Fitting a Minibinder to a RelE/ParE Family Toxin

A tyrosine, with its broad ring and hydrogen-bonding hydroxyl, projected from a helix at the binding site of this target, a type II toxin-antitoxin system RelE/ParE family toxin from an unclassified Aquirufa. The starting design was a helical minibinder of 87 residues. All structures and binding changes described here were computed, not observed.

Target sequence: MTCYKIHSAPLVYAELNGSVLWYNRQAAQLGGHFLKQISNSIGLISQFPHVTYIRYSPQIRCCIISHFPYMIHYQVDEGKQAIYIIAILHMRRKGSER

Starting binder sequence: MPKELRLLIAFIIKTQYFIRKAKSKEEAKEMVRRLAKRFGIEGFEKDLDEIVDFGFDSDSSEESFRAMLEAAIEEGFDFSDLEWGEL

A model of the two together, with the target as the first chain:
Amino acid sequence: MTCYKIHSAPLVYAELNGSVLWYNRQAAQLGGHFLKQISNSIGLISQFPHVTYIRYSPQIRCCIISHFPYMIHYQVDEGKQAIYIIAILHMRRKGSER
Amino acid sequence: MPKELRLLIAFIIKTQYFIRKAKSKEEAKEMVRRLAKRFGIEGFEKDLDEIVDFGFDSDSSEESFRAMLEAAIEEGFDFSDLEWGEL
Repeated sequence: MTCYKIHSAPLVYAELNGSVLWYNRQAAQLGGHFLKQISNSIGLISQFPHVTYIRYSPQIRCCIISHFPYMIHYQVDEGKQAIYIIAILHMRRKGSER
Repeated sequence: MPKELRLLIAFIIKTQYFIRKAKSKEEAKEMVRRLAKRFGIEGFEKDLDEIVDFGFDSDSSEESFRAMLEAAIEEGFDFSDLEWGEL
């Protein structure tokens, strides 16, 4: 059993907070559900850091968060067995228009 | 639960606790800015202030806060280590 060590950029703390508050405004249970899916996704990439697509050259991978239009942007350091979460962002219209 | 995930959850829960506890937006912003400094989060004061404004202005209910706490427990968050006092 190998779990990669997780580190987060400081901006992630603000981004997640804002998203959770936004979902709480939409419905009482949604912020909690979002938090649960974030937890599941971080757990997944800590065990399977290469299960995801490389979106921006071989350095940055994105994990789609189940049931929510958000992605975890992260990098993997194999030598340190560490994951660096750079951002958790909405699938914005600017980058992935639909 | 990875340590970093625990820190993220703790920050979110404490932020929303302070927003609910504060008597004004200005008090809530001060509390959250102090919390951010303790977490080593500097340079994002405007982002945090906007979050506090949104949280204070929304119909943020005890029901929503309780649901968030329950979700954290389901994910293995241990509240025995969480300090609820002011920072």

Each mutant was built on, and compared with, the best design so far, called the incumbent. Edited residues belong to the binder, and the partners they touched belong to the target.

1. The first mutant combined L8Y, F44Y and E75D. Leu8 had packed on target Tyr13 and Phe44 on Pro10 and Leu11, while Glu75 lay against Lys36 and hydrogen-bonded to Ser39. Predicted affinity was far lower, and no reliable complex emerged. The new hydroxyls may have suited these nonpolar contacts poorly, or the shorter aspartate may have fallen short of its partners.

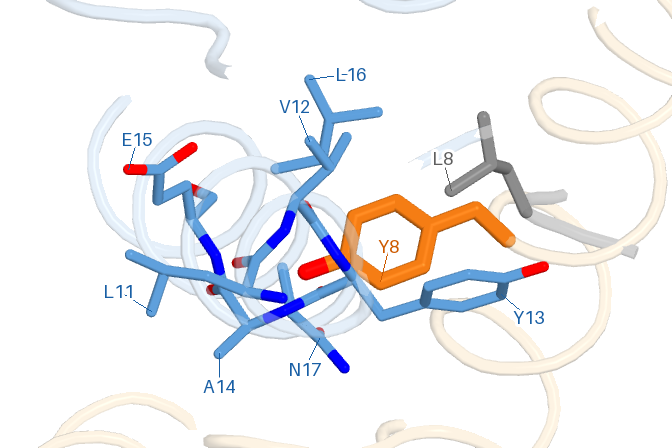
L8Y overlaid on the earlier pose near target Tyr13 and Leu16, with old side chains gray, new ones orange and target residues blue. The close-ups each come from a single predicted structure, whose polar contacts are dashed; the text goes by what most predictions agree on, which may be fewer bonds.

2. E4V was paired with F54L. Glu4 had lain along the target strand from Ile6 to Ser8, hydrogen-bonding to Tyr13 and to Ser8, backbone included. Phe54 had covered Leu21, Trp22 and Arg25. The predicted loss was large. Val4 retained only Ile6 and Leu54 merely grazed Leu21, so polar anchoring and aromatic packing disappeared together.

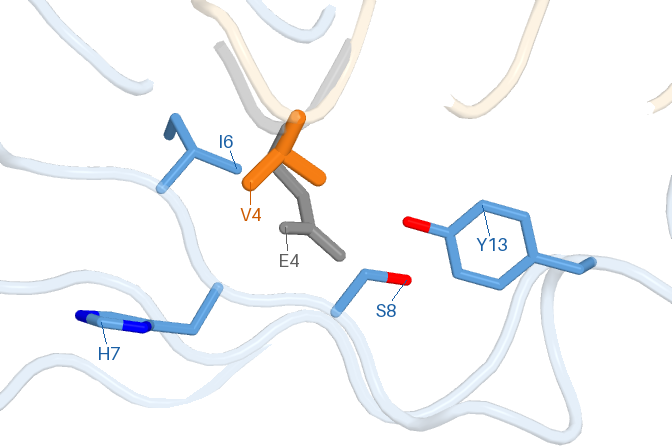
E4V beside target Ile6, His7, Ser8 and Tyr13.

3. L8R, F54Y and E74G altered Leu8 on target Tyr13, Phe54 on Leu21, Trp22 and Arg25, and Glu74, which formed a salt bridge with Lys36. The mutant underperformed badly in silico and could not be placed with confidence. Glycine cannot form that bridge and tends to weaken helices, while arginine probably brought charge into a hydrophobic contact.

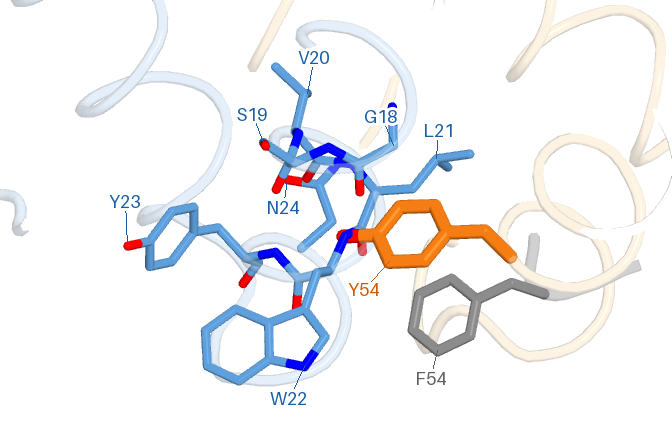
F54Y overlaid on the earlier pose near target Leu21 and Trp22.

4. E4L replaced the glutamate bonded to target Ser8 and Tyr13, and L48I the leucine resting on Ala14. Together they were predicted to impair binding severely, leaving no dependable pose. A leucine side chain cannot supply the glutamate's hydrogen bonds, a plausible cause, although isoleucine's branching may also have fitted poorly.

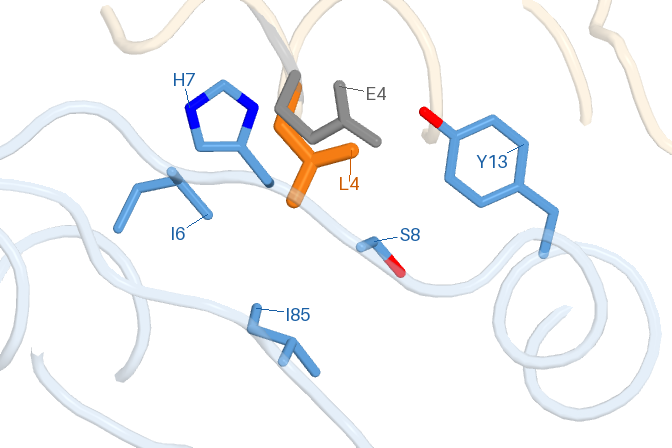
E4L near target Ile6, His7, Ser8 and Tyr13.

5. Next came I12V, I41E and F44R. Ile12 had touched target Leu16, Asn17 and Val20, while the loop residues Ile41 and Phe44 had covered Tyr13, Pro10 and Leu11. Predicted affinity was much lower. Val12 stayed well packed, but Glu41 made no lasting contact, Arg44 only brushed Leu11, and binder Glu4 lost its bonds to target Ser8. Charges probably suited this nonpolar patch poorly.

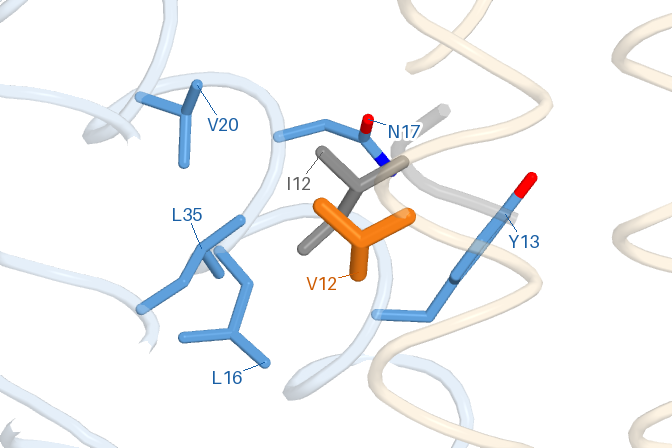
I12V among target Tyr13, Leu16, Asn17, Val20 and Leu35.

6. L7V, L8M and Q16P all fell in the binder's first helix. Both leucines had packed on target Tyr13, and Gln16 had touched Leu21 and hydrogen-bonded to Asn24. A large predicted loss followed, with no credible binding geometry. Proline was the likeliest culprit, since it both disrupts helices and lacks glutamine's amide.

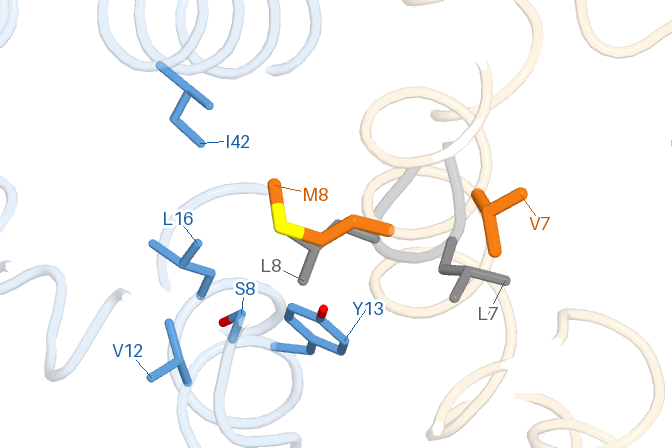
L8M and L7V near target Val12, Tyr13 and Leu16.

7. L7G and I41F changed a leucine and an isoleucine that both leaned on target Tyr13. In silico, the mutant underperformed by a wide margin, and its placement was uncertain. Glycine may have loosened the helix, or phenylalanine may have crowded the tyrosine.

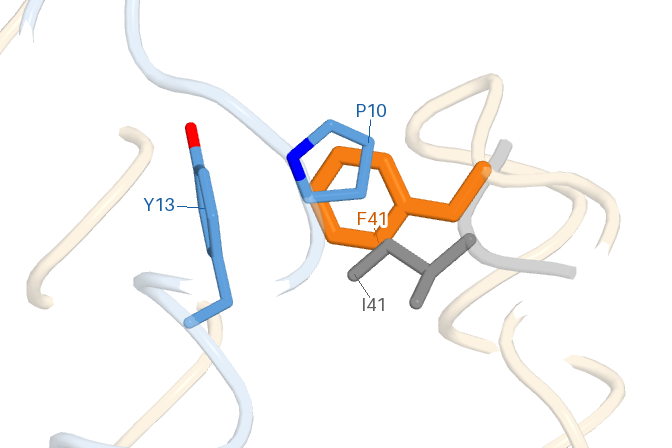
I41F beside target Pro10 and Tyr13.

8. F11P, I19L and F39G replaced Phe11, which packed on target Tyr13, and Ile19 and Phe39, which just reached Leu21 and Tyr13, respectively. The combination was predicted to impair binding greatly and gave no trustworthy complex. Trading helical phenylalanines for proline and glycine probably damaged the binder's own fold.

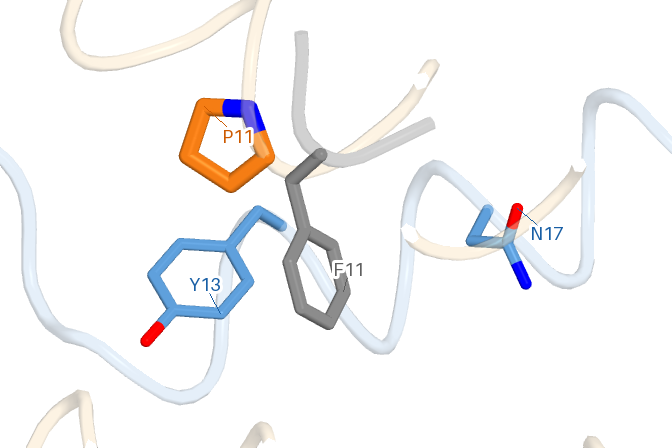
F11P near target Tyr13 and Asn17.

9. L48M and E63Q altered Leu48, on target Ala14, and Glu63, on Ala28. Predicted affinity was higher, and the mutant became the incumbent. Both new residues kept those partners, and binder Phe44 now reached target Tyr13, although binder Leu7 and Ser58 lost packing. Flexible methionine may have settled better over the small alanine, but the removal of a charge could also have contributed.

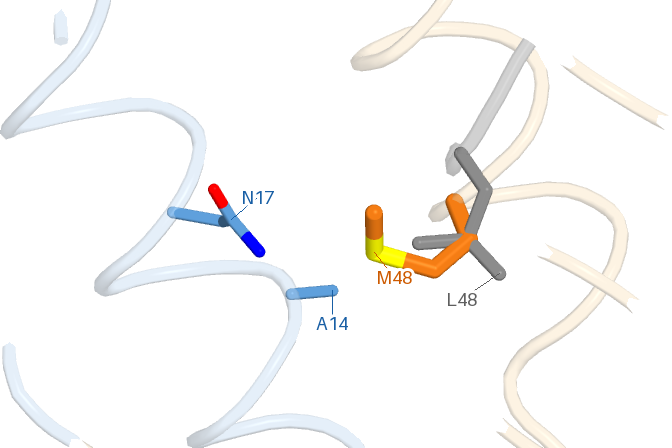
L48M beside target Ala14 and Asn17.

10. L7Q, L8V and F11Y revisited the surroundings of target Tyr13. Leu7 now only skimmed it, Phe11 packed on it, and Leu8 touched both it and Leu16. The result was a steep predicted loss, without a convincing pose. A shorter side chain and added polarity may have weakened the enclosure around the ring.

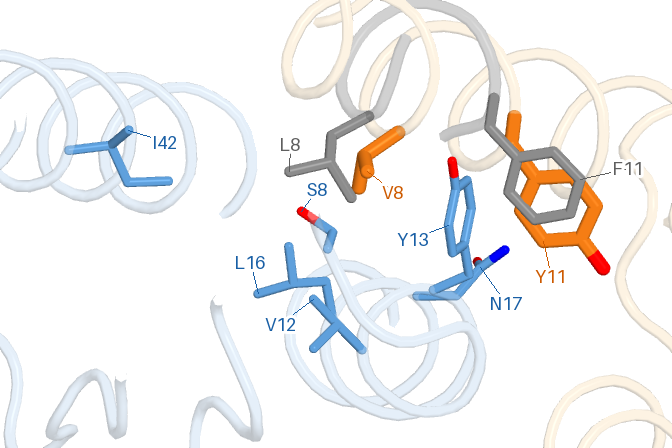
L8V and F11Y near target Tyr13, Leu16 and Asn17.

11. I12V returned, this time with D47E. Ile12 had packed on target Leu16, Asn17 and Val20, and Asp47 on Leu11. This mutant outperformed the incumbent in silico and replaced it. Both positions kept their partners, and binder Ser64 gained a hydrogen bond to the backbone of target Ala28. Valine was thus tolerated, suggesting that the charged loop edits caused the loss in mutant 5.

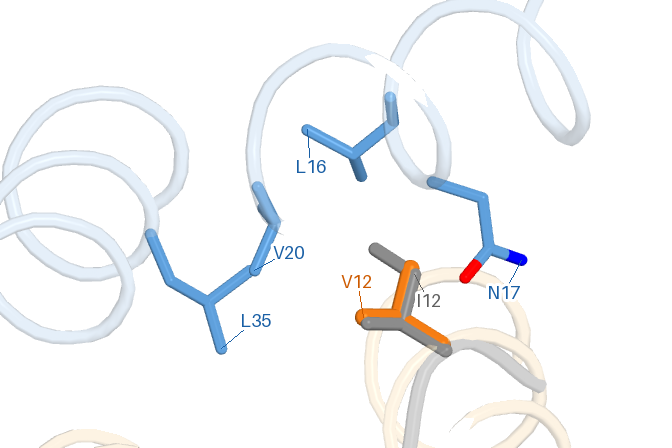
I12V among target Leu16, Asn17, Val20 and Leu35.

12. S24T, A67S and M68S were tried together. Ser24 had no stable partner, Ala67 rested on target Gln29, and Met68 lightly touched Val20, Gly32 and Leu35. The edits were predicted to impair binding. Ser67 added a hydrogen bond to the Gln29 backbone, but Ser68 made only glancing contacts, and binder Phe44 and Met48 lost target Tyr13 and Asn17, respectively. Removing methionine's bulk may have outweighed the new bond.

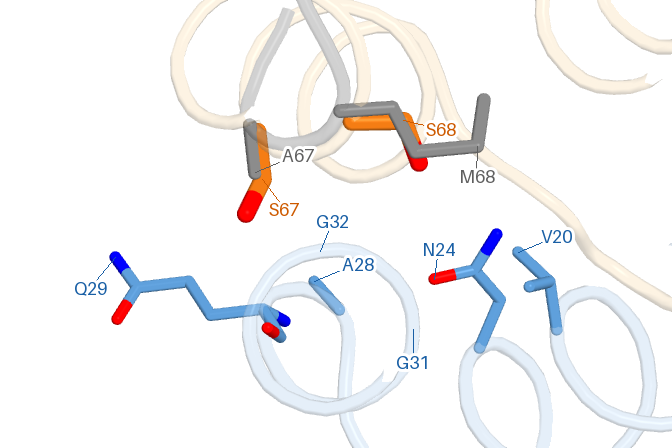
A67S and M68S near target Val20, Asn24, Gln29 and Gly32.

13. I51V, E75L and D81E followed. Ile51 had covered target Ala14, Asn17 and Gly18, Glu75 had touched Lys36 and bonded to Ser39, and Asp81 had no steady partner. A predicted gain made this mutant the incumbent. Val51 kept its partners, Glu81 stayed clear of the target, and Leu75 packed on Lys36 and Ser39 without the hydrogen bond. Binder Ala71 also reached target Lys36, while Ile9, Val12 and Ser64 of the binder lost contacts. Nonpolar packing along the lysine's carbon chain may have helped, but no edit was isolated.

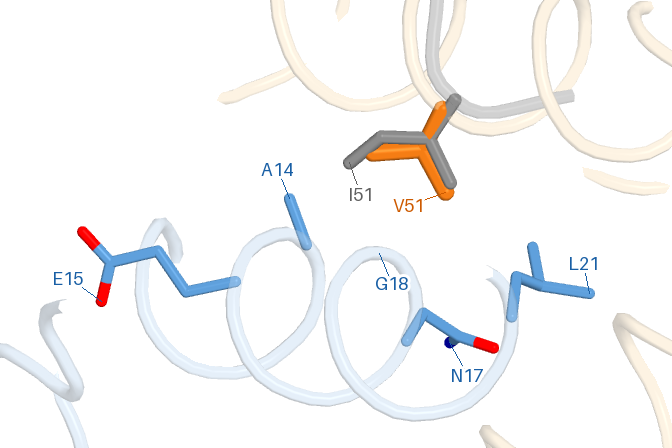
I51V beside target Ala14, Asn17 and Gly18.

14. E4V was combined with F54M. Glu4 had still been bonded to target Ser8 and Tyr13, and Phe54 had packed on Leu21 and Trp22. Predicted affinity was lower. Met54 kept both partners and added Gly18, whereas Val4 touched Ile6 and His7 without hydrogen bonding. Methionine's better coverage may explain why the loss was milder than in mutant 2, although the backgrounds differed.

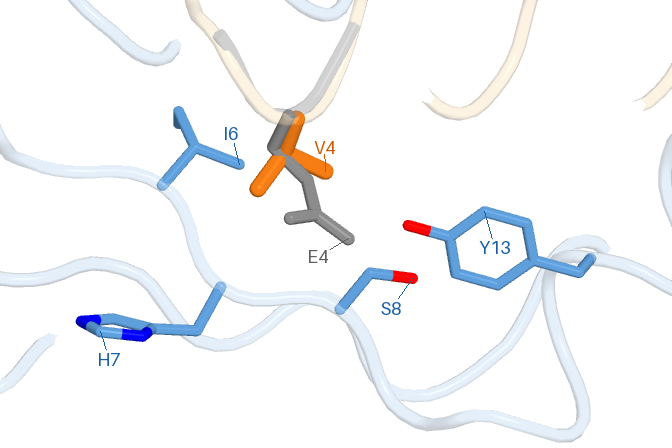
E4V against target Ile6, His7, Ser8 and Tyr13.

15. F11I, Q16Y and I41A replaced Phe11 on target Tyr13, Gln16 on Leu21 and Asn24, and Ile41 on Pro10 and Tyr13. The mutant underperformed heavily in silico, with its position unresolved. Smaller side chains probably uncovered Tyr13, and the new tyrosine may have been too bulky to reproduce glutamine's bond to Asn24.

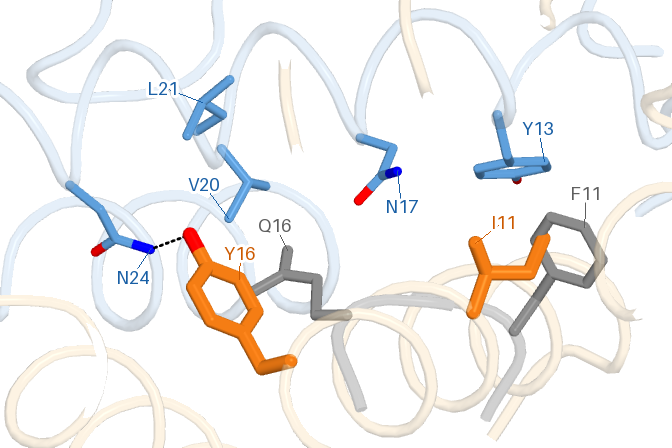
Q16Y and F11I near target Tyr13, Asn17, Leu21 and Asn24.

16. F11Y and I41W enlarged Phe11, on target Tyr13, and Ile41, on Pro10 and Tyr13. The predicted loss was large. Both kept their partners, and Tyr11 added Asn17, but binder Phe44 shifted from target Tyr13 to Leu11, and binder Met48 lost target Ala14 and Asn17. The extra bulk seemed to have displaced useful neighbors.

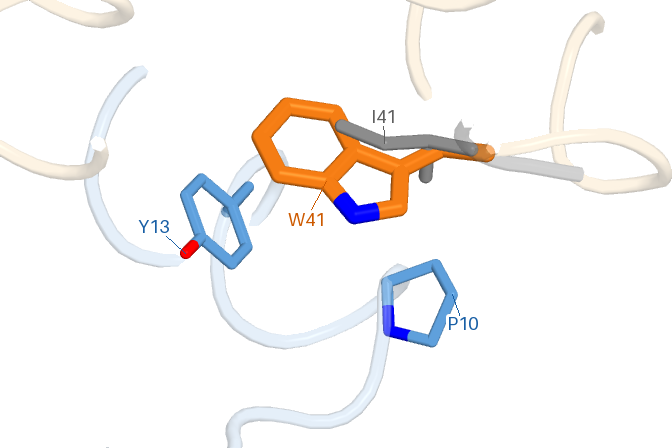
I41W beside target Pro10 and Tyr13.

Mutant 13 was the best design overall, carrying I12V, D47E, L48M, I51V, E63Q, E75L and D81E. Its predicted affinity was far higher than that of the starting design, and its interface was modelled with confidence.

Final binder sequence: MPKELRLLIAFVIKTQYFIRKAKSKEEAKEMVRRLAKRFGIEGFEKEMDEVVDFGFDSDSSEQSFRAMLEAAIELGFDFSELEWGEL

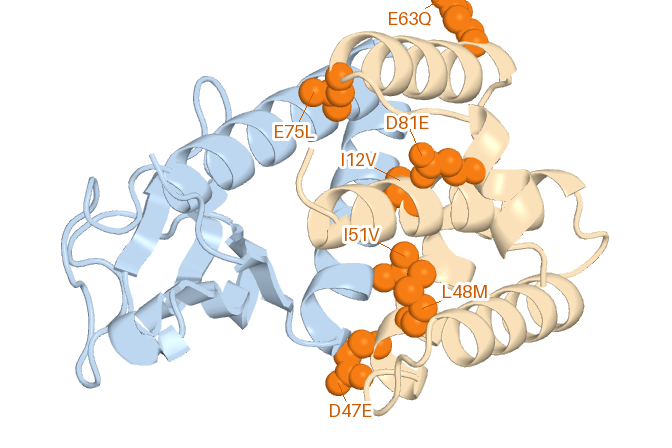
The final complex, with the target pale blue, the binder pale orange and the side chains changed from the start as orange spheres.

Although edits were always tested in groups, the predictions favored a consistent arrangement. Target Tyr13 was best enclosed by binder Leu8, Phe11, Ile41 and Phe44, with Glu4 hydrogen-bonding to it and to target Ser8. Along the same target helix, they favored valine at binder position 12 against Leu16 and Asn17, methionine at 48 and valine at 51 over Ala14 and Asn17, phenylalanine at 54 on Leu21 and Trp22, and glutamine at 16 bonded to Asn24. Farther on, binder Gln63 covered target Ala28, small alanines at 67 and 71 fitted against Gln29 and Gly32, and Glu74 and Leu75 met the charge and the carbon chain of target Lys36. The predictions disfavored mutants with nonpolar residues at binder position 4, charge or marked size changes around target Tyr13, and proline or glycine in the binder's helices.